A minibinder for an Acinetobacter nuclear transport factor 2 family protein

The starting design is an 84-residue helical minibinder that rests mainly on its third helix, with support from its second. Its target is a nuclear transport factor 2 family protein from Acinetobacter, or possibly one domain of it. Every structure here, and every rise, fall or lack of change in affinity, is computed rather than measured.

Target: MLFKIKQWDRAIESLDLQAITDMCSDHFKVFDVSSQQNNVSEFKQLWEKYSGDFVDDVRVYRRKVEIHAKSDLAFMHCYSKIDYADTTRALNLPWCRTTFCFEKIQGKWKVAHQHISIPNSLH

Starting design: DPEFERLAKELQRKFDQLGEDFRSGKVSRAEAIKRFRKLADDFEELIEKARAAGDPNADRYNQIYLEQKYNMSMLLLFRVRKNQ

Folding the sequences together gives this model.
Amino acid sequence: MLFKIKQWDRAIESLDLQAITDMCSDHFKVFDVSSQQNNVSEFKQLWEKYSGDFVDDVRVYRRKVEIHAKSDLAFMHCYSKIDYADTTRALNLPWCRTTFCFEKIQGKWKVAHQHISIPNSLH
Amino acid sequence: DPEFERLAKELQRKFDQLGEDFRSGKVSRAEAIKRFRKLADDFEELIEKARAAGDPNADRYNQIYLEQKYNMSMLLLFRVRKNQ
């Protein structure tokens, strides 16, 4: 499970939307801070696509990762933050509470849900 | 305090406009980051002043700020602009 989360983070950091799609179940839904995506197609629509365009080096940070798994369902919660890897360029995004939900489909773990929120008392 | 509320609404509007200007290609990523940092500084100053004055809404202004900061930062980090 931790390996699957690292794969997800590398795909986000590299904008590898195909890798993200391959890791998602048919039930994939995201509740983001101010929006939601009801399926993987809506998630992919967050990004405009131009030949040769690439964002700068971005890193996903996670802390206090806790994973709870049974035979075919699992969830993880943590604090997460995304920012430029170069700290002199940091935008200093807040640490968010993040939950992943996973389901096993045909023997493979897939991401079914992600929930991201800003804790009420950050600062 | 009506003045703190007015300033918070103005800063929120400026964050929204910056996001739209960046998304539409009216401002470059570099210029958007510069304006974002100024808006963040201004919002933090407002929150500091509201807390110092004992305004009961200071935590609400902070929540608005953190949501705006998150939304704009995600756009700046990941959004591929049409005419970048």
């Amino acid at each position: 499970m931790l390996f699957k989360i690292k794969q997800w983070d590398r795909a986000i950091e590299s904008l590898d939307l195909q890798a993200i799609t391959d890791m998602c179940s048919d039930h994939f839904k995201v509740f983001d801070v101010s929006s939601q995506q009801n399926n993987v197609s809506e998630f992919k629509q967050l990004w405009e696509k131009y030949s040769g365009d690439f964002v700068d080096d971005v890193r996903v940070y996670r802390r206090k990762v806790e994973i709870h798994a049974k035979s075919d369902l699992a969830f993880m919660h943590c604090y997460s933050k995304i920012d430029y890897a170069d700290t002199t360029r940091a935008l200093n995004l807040p640490w968010c509470r993040t939950t992943f939900c996973f389901e096993k489909i045909q023997g493979k773990w897939k991401v079914a849900h992600q929930h991201i929120s800003i804790p009420n008392s950050l600062h | 305090d009506p003045e703190f509320e007015r300033l918070a609404k103005e800063l929120q509007r400026k964050f929204d406009q910056l996001g739209e200007d960046f998304r539409s290609g009216k401002v470059s990523r570099a210029e958007a980051i510069k304006r974002f940092r100024k808006l963040a500084d201004d919002f933090e100053e407002l929150i500091e002043k509201a807390r110092a004055a004992g305004d009961p809404n200071a935590d609400r202004y902070n929540q608005i700020y953190l949501e705006q900061k998150y939304n704009m930062s995600m756009l700046l980090l990941f959004r591929v602009r049409k005419n970048q």

On the binder's third helix, Leu77 and Phe78 meet a largely nonpolar target surface that includes Trp47, Val58 and Ile82, while Tyr70 reaches target Asp32 and Val33. Binder Ile33, Phe36, Ser73 and Leu76 gather around Leu91 in a target loop. Each variant is made from, and compared with, the working design, meaning the best so far. Mutations always refer to the binder.

1. What do R37F and Y70F do together? Arg37 hydrogen-bonds to the backbone of target Arg89 and Ala90, and Tyr70 bonds to target Asp32 while packing against Val33, Cys96 and Ile118. Predicted affinity is lower. Phe37 leans on target Leu91 and Phe70 keeps the tyrosine's packing, but neither side chain can make the old bonds. Leaving the charged Asp32 without its hydroxyl partner is a plausible cost.

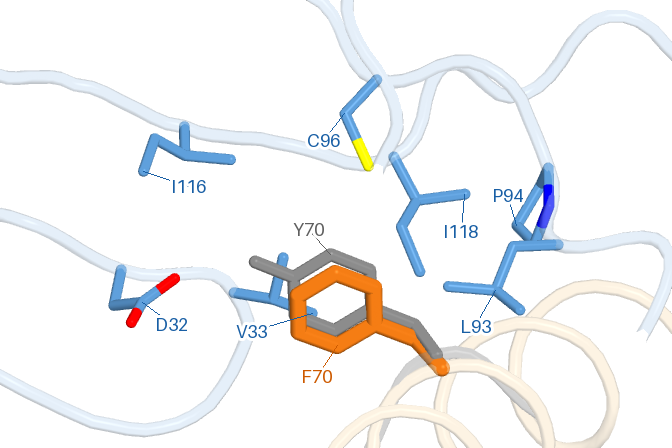
Y70F near target Asp32, Val33, Cys96 and Ile118, with the old side chain gray, the new one orange and target residues blue. Dashes in these pictures mark polar contacts in a single prediction; the text goes by what most predictions agree on, which may be fewer bonds.

2. How does the design respond to L66K and S73N? Leu66 lies against target Pro94 and Ile118, and Ser73 against target Leu91 and Leu93. The result is a predicted loss. Lys66 keeps Ile118 and bonds to the backbone of target Pro119 but leaves Pro94, while Asn73 touches both leucines. A charge or a larger polar group may sit poorly on these nonpolar surfaces.

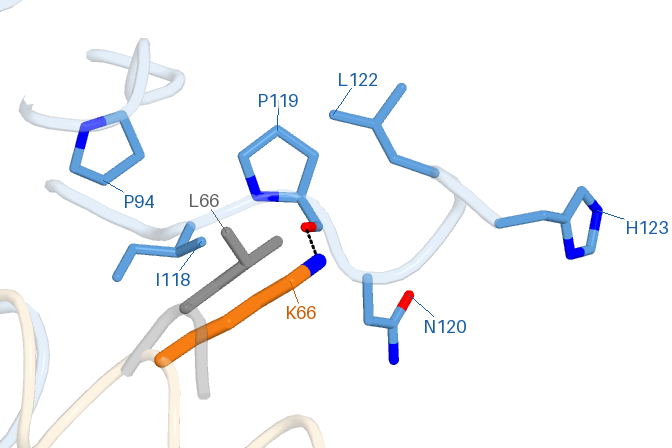
L66K beside target Pro94, Ile118 and Pro119.

3. What follows from Y70K with R79F? Tyr70 combines its bond to target Asp32 with ring packing, whereas Arg79, in the binder's tail, has no steady contact. The variant is far less likely to bind, by the model, and yields no reliable placement. Lysine could in principle pair with aspartate, but it probably cannot replace a broad ring. Phe79 may also contribute.

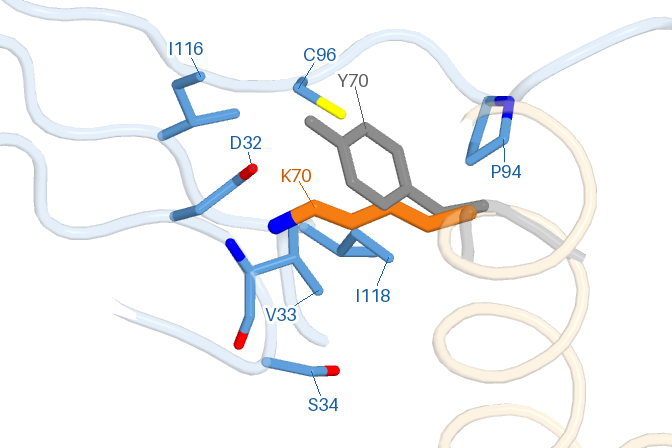
Y70K laid onto the working design's pose, near target Asp32, Val33 and Cys96.

4. Where do L66W and M74V lead? Leu66 covers target Pro94 and Ile118, and Met74 reaches target Ile82. Predicted affinity falls sharply. Trp66 keeps both partners, but Val74 loses Ile82 and only grazes target Tyr50. Valine is probably too short, and its branching is less suited to a helix, though tryptophan's bulk could matter too.

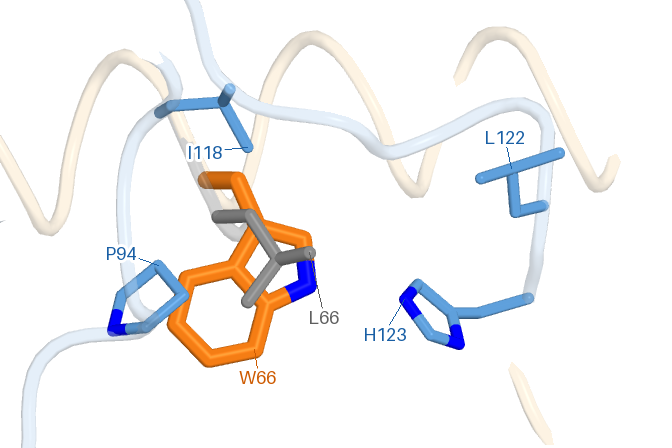
L66W next to target Pro94 and Ile118.

5. What is the effect of E67D and F78M? Glu67 rests on target Val33, and Phe78 sits among target Leu15, Trp47, Val58 and Ile82. The pair is predicted to be strongly deleterious. The shorter Asp67 hardly reaches Val33. Met78 keeps Trp47 but shifts toward target Tyr50 and Val55, suggesting that a flexible chain fills this hydrophobic pocket less well than a ring.

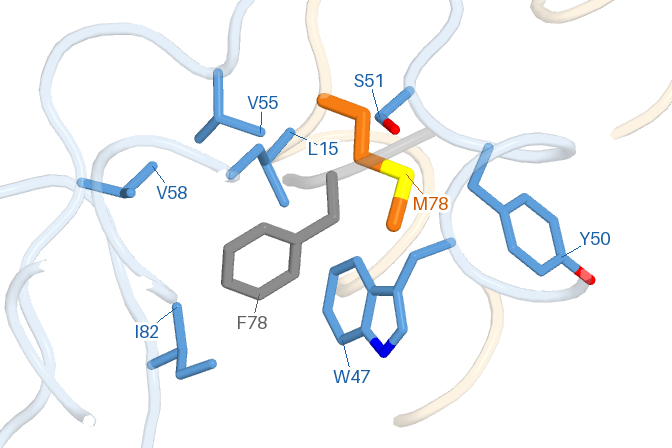
F78M among target Leu15, Trp47, Tyr50, Val55, Val58 and Ile82.

6. How do N62Q and V80R fare? Asn62 has no lasting target contact, and Val80, in the tail, touches target Tyr50. Predicted affinity is about unchanged, so the starting design remains the working design. Gln62 stays free, while Arg80 forms a salt bridge with target Asp53. An ion pair at the edge may gain little over the same charges in water.

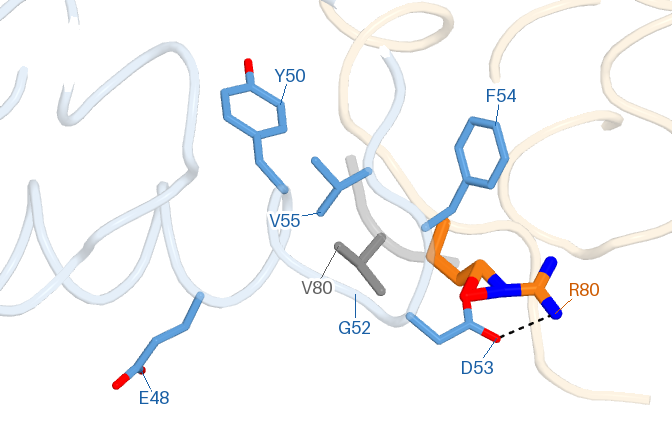
V80R near target Tyr50 and Asp53.

7. What happens with K69A and M74F? Lys69 lies along target Asn92 and bonds to its backbone, and Met74 contacts target Ile82. The model makes this variant less likely to bind. Ala69 loses the bond and just brushes target Leu93, while Phe74 meets target Trp47 instead of Ile82. Binder Leu77 and Phe78 each lose a contact, so the rigid ring may disturb its neighbors.

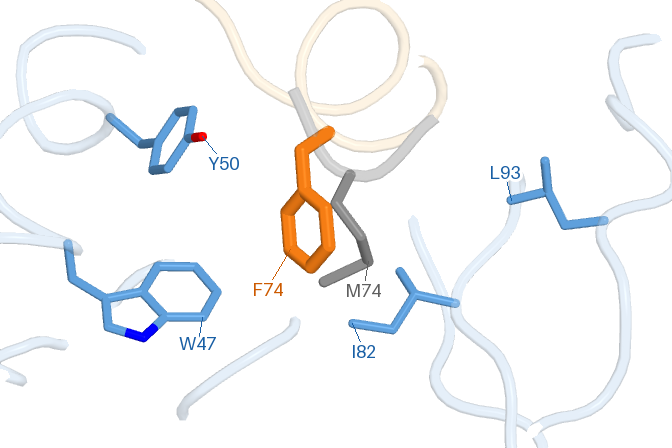
M74F among target Trp47, Tyr50, Ile82 and Leu93.

8. What comes of L66Q with K69Y? Leu66 touches target Pro94 and Ile118, and Lys69 holds the backbone of target Asn92. The combination is predicted to be neutral and is not kept. Gln66 retains Ile118, and Tyr69 packs against target Leu91 and bonds to its backbone, perhaps replacing the lysine's hold on that loop. Binder Ile33, Phe36 and Arg37 lose contacts there, as they also do in variant 2, so those losses alone need not be costly.

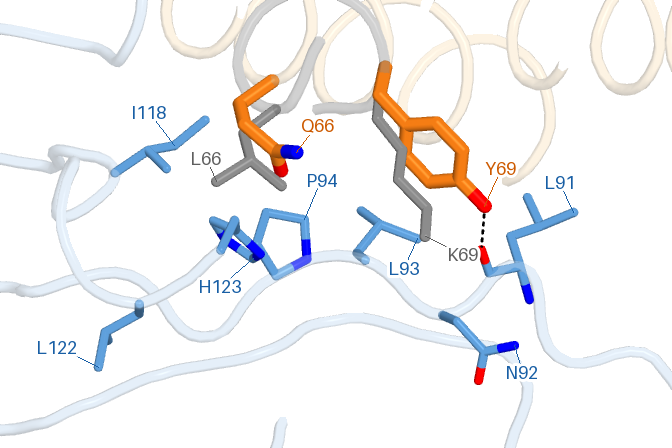
L66Q and K69Y beside target Leu91, Asn92, Pro94 and Ile118.

9. What do L39I and L66M bring? Leu39, in the second helix, makes no steady target contact, while Leu66 sits on target Pro94 and Ile118. This is a predicted gain, and both mutations enter the working design. Ile39 remains off the interface, and Met66 keeps the same nonpolar partners. Elsewhere, binder Arg23 meets target Tyr50, and binder Arg79 and Arg81 bond to the backbone of target Tyr50 and Ser51. A small repositioning may be responsible, but neither mutation can be credited alone.

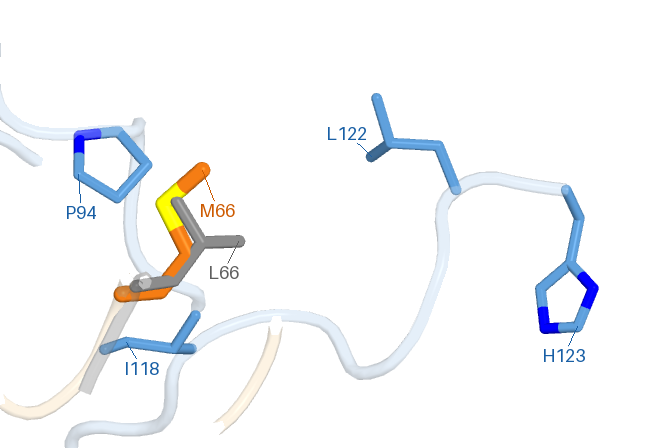
L66M against target Pro94 and Ile118.

10. How does the design take D59N and N71Q? Asp59 has no regular target partner, and Asn71 hydrogen-bonds to target Ser34. Predicted affinity drops. Asn59 skims target His123, and Gln71 keeps the bond to Ser34 and adds packing. Binder Arg29 trades its bond to target Tyr84 for a salt bridge with target Asp56, and binder Arg81 releases target Ser51. These mixed changes offer no clear explanation.

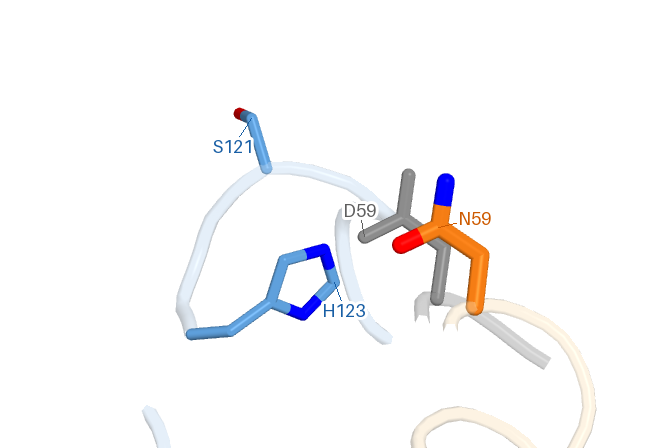
D59N near target Ser121 and His123.

11. What results from M66L and S73G? Met66 lies on target Pro94 and Ile118, and Ser73 presses against target Leu91 and Leu93. Predicted affinity is higher, and the working design takes both mutations. The restored Leu66 has the same partners, while Gly73 has only faint contact with the two leucines. Glycine usually destabilizes a helix, but here it may make room for the target loop or avoid burying a hydroxyl. The return to leucine could also contribute.

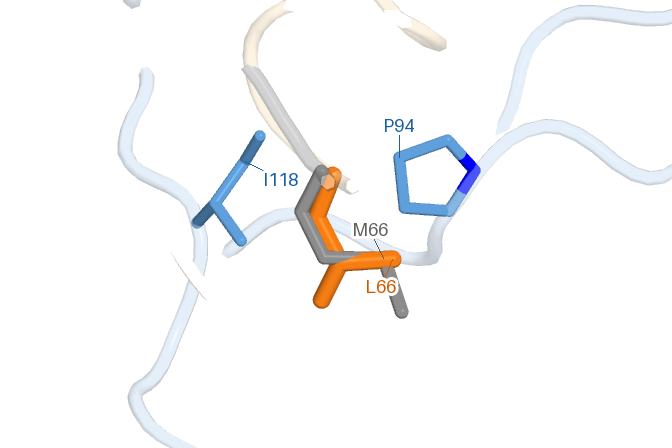
M66L against target Pro94 and Ile118.

12. What about L76P and L77Q? Leu76 touches target Leu91, and Leu77 nestles among target Val58, Ile82, Asp83, Tyr84 and Leu91. The predicted loss is large, and no dependable pose emerges. Proline lacks the backbone hydrogen that a helix uses for bonding, and glutamine brings a polar amide to a mostly hydrophobic site. Either could be enough.

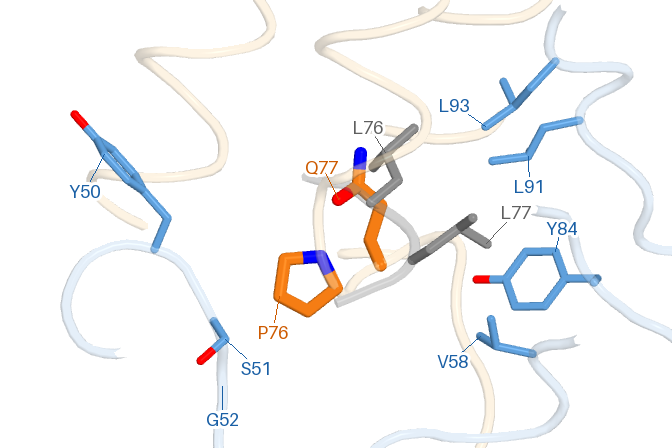
L76P and L77Q laid onto the working design's pose, near target Val58, Tyr84 and Leu91.

13. How do L66D and K69D play out? Leu66 packs with target Pro94 and Ile118, and Lys69 donates a hydrogen bond to the backbone of target Asn92. By the model, binding becomes much less likely, and the binder cannot be placed with confidence. Aspartate is short and charged, so it probably replaces neither the nonpolar packing nor the donor.

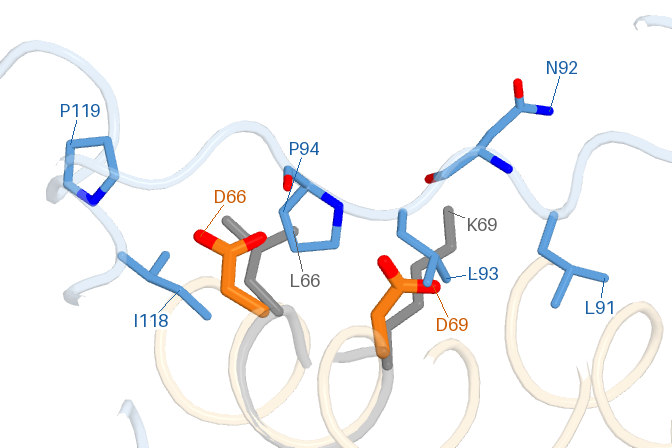
L66D and K69D laid onto the working design's pose, near target Asn92, Pro94 and Ile118.

14. What do Q63P and E67Y change? Gln63 lightly touches target Ile118, Pro119 and Asn120, and Glu67 now rests on target Val33 and Ile118. They are predicted to be highly deleterious, leaving the pose uncertain. Proline at this point may distort the third helix, or tyrosine may crowd the target, but there are no trustworthy contacts to decide between them.

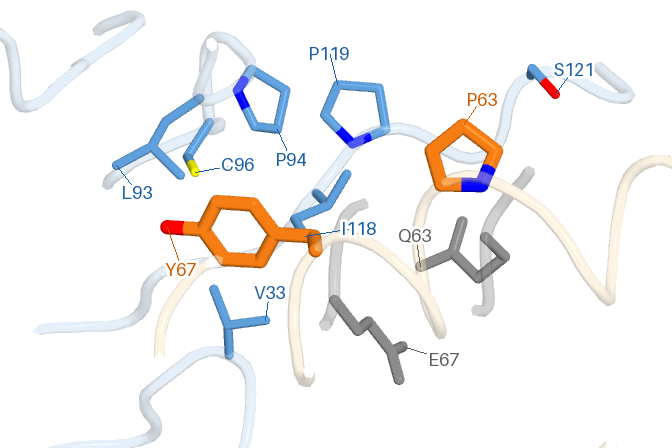
Q63P and E67Y near target Val33, Ile118 and Pro119.

15. What is the outcome of G73S with L76F? Gly73 sits just within reach of target Leu91 and Leu93, and Leu76 contacts Leu91. Predicted affinity is far lower. Ser73 packs against both leucines, and Phe76 touches Leu91 while its backbone bonds to target Tyr84. However, binder Phe36 loses Leu91 and binder Arg29 loses Tyr84. Since earlier working designs carry Ser73, crowding by the new ring is a reasonable suspect, though serine may share the cost.

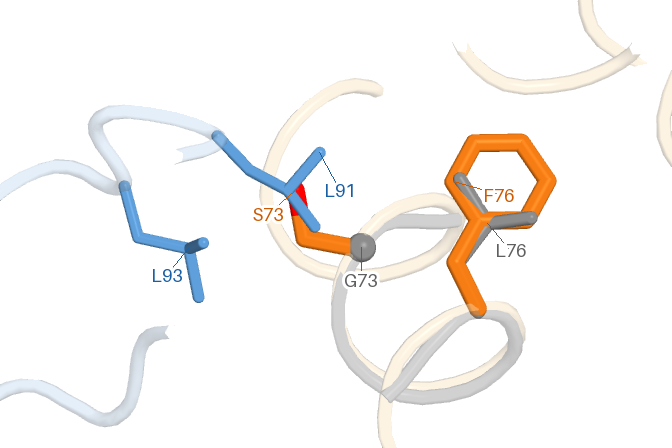
G73S and L76F beside target Leu91 and Leu93.

16. Where do F36Y and R37K leave the design? Phe36 leans on target Leu91, and Arg37 bonds to the backbone of target Arg89 and Ala90. There is no clear predicted change, and the working design stands. Tyr36 keeps the packing and adds a bond to the Leu91 backbone, while Lys37 only grazes Ala90. The new bond may offset those lost, or the arginine's bonds may matter little.

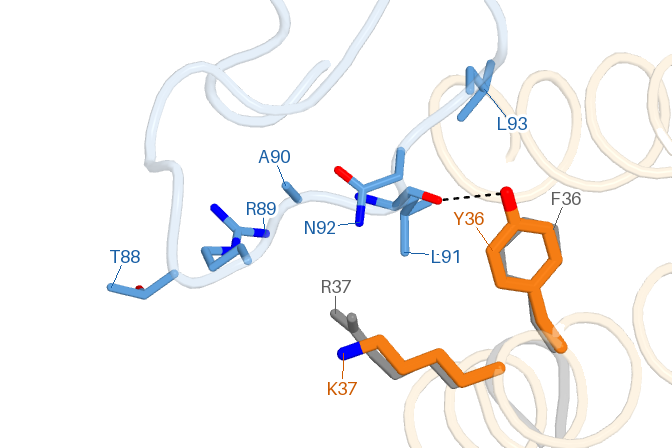
F36Y and R37K along target Arg89, Ala90 and Leu91.

17. What follows E67P and L75F? Glu67 contacts target Val33 and Ile118, and Leu75 scarcely reaches target Tyr50. Predicted affinity holds about level, and neither mutation is carried forward. Pro67 keeps both partners, and Phe75 packs on Tyr50, while binder Arg79 and Arg81 lose their bonds to the target backbone. Position 67 apparently needs contact more than charge, though tolerance of proline within a helix is surprising.

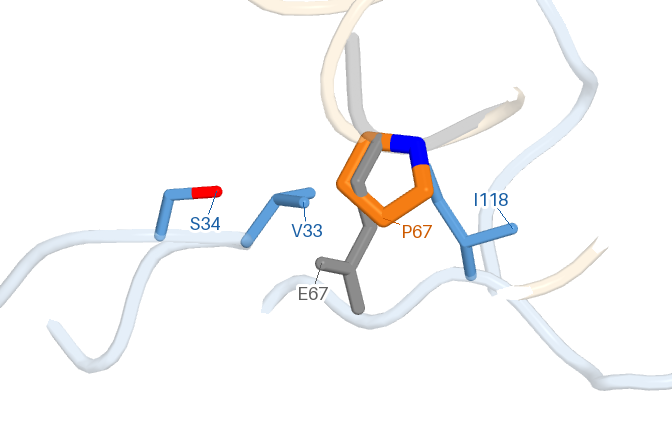
E67P beside target Val33, Ser34 and Ile118.

18. How do F36M and L76Y perform? Phe36 and Leu76 both pack against target Leu91. The model gives a large predicted loss. Met36 keeps that contact, but Tyr76 gives it up and merely brushes target Tyr84. Binder Phe78 also loses target Val55 and its backbone bond with target Gly52. As in variant 15, a ring at position 76 may fit poorly, although the effect of Met36 cannot be separated.

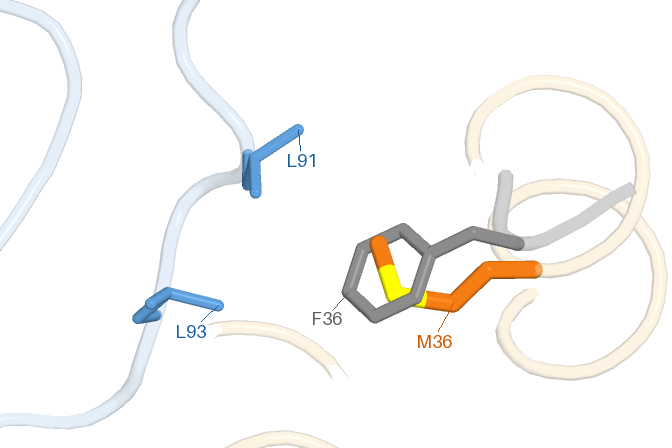
F36M near target Leu91 and Leu93.

The best design overall is variant 11. It differs from the start only by L39I and S73G, and its predicted affinity is much higher, with a confidently modelled interface.

Final design: DPEFERLAKELQRKFDQLGEDFRSGKVSRAEAIKRFRKIADDFEELIEKARAAGDPNADRYNQIYLEQKYNMGMLLLFRVRKNQ

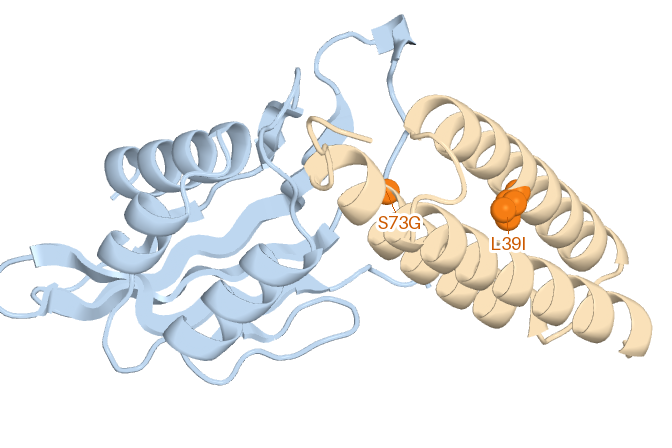
The whole final complex, with the target pale blue, the binder pale orange and side chains that differ from the start as orange spheres.

Because mutations come in pairs, preferences at single positions are inferences. The predictions favor a third helix with a hydrophobic center: Leu77 against target Val58, Ile82 and Tyr84, an aromatic Phe78 against target Trp47 and Val58, and a long, flexible Met74 reaching target Ile82. Binder Tyr70 supplies both a ring for target Val33 and Cys96 and a hydroxyl for target Asp32, while binder Asn71 bonds to target Ser34. Leucine or methionine at binder position 66 suits target Pro94 and Ile118, with glutamine tolerated alongside Tyr69.

Around the target's Leu91 loop, the predictions favor binder Leu76, a ring at 36, a very small residue at 73 and a long hydrogen-bond donor at 69. Isoleucine at binder position 39 accompanies a predicted gain without touching the target, and positions 62, 75 and 80 appear more forgiving. The predictions argue against charge or great bulk at 66, rings or proline at 76, proline at 63, a polar residue at 77, and giving up the rings at 70 and 78.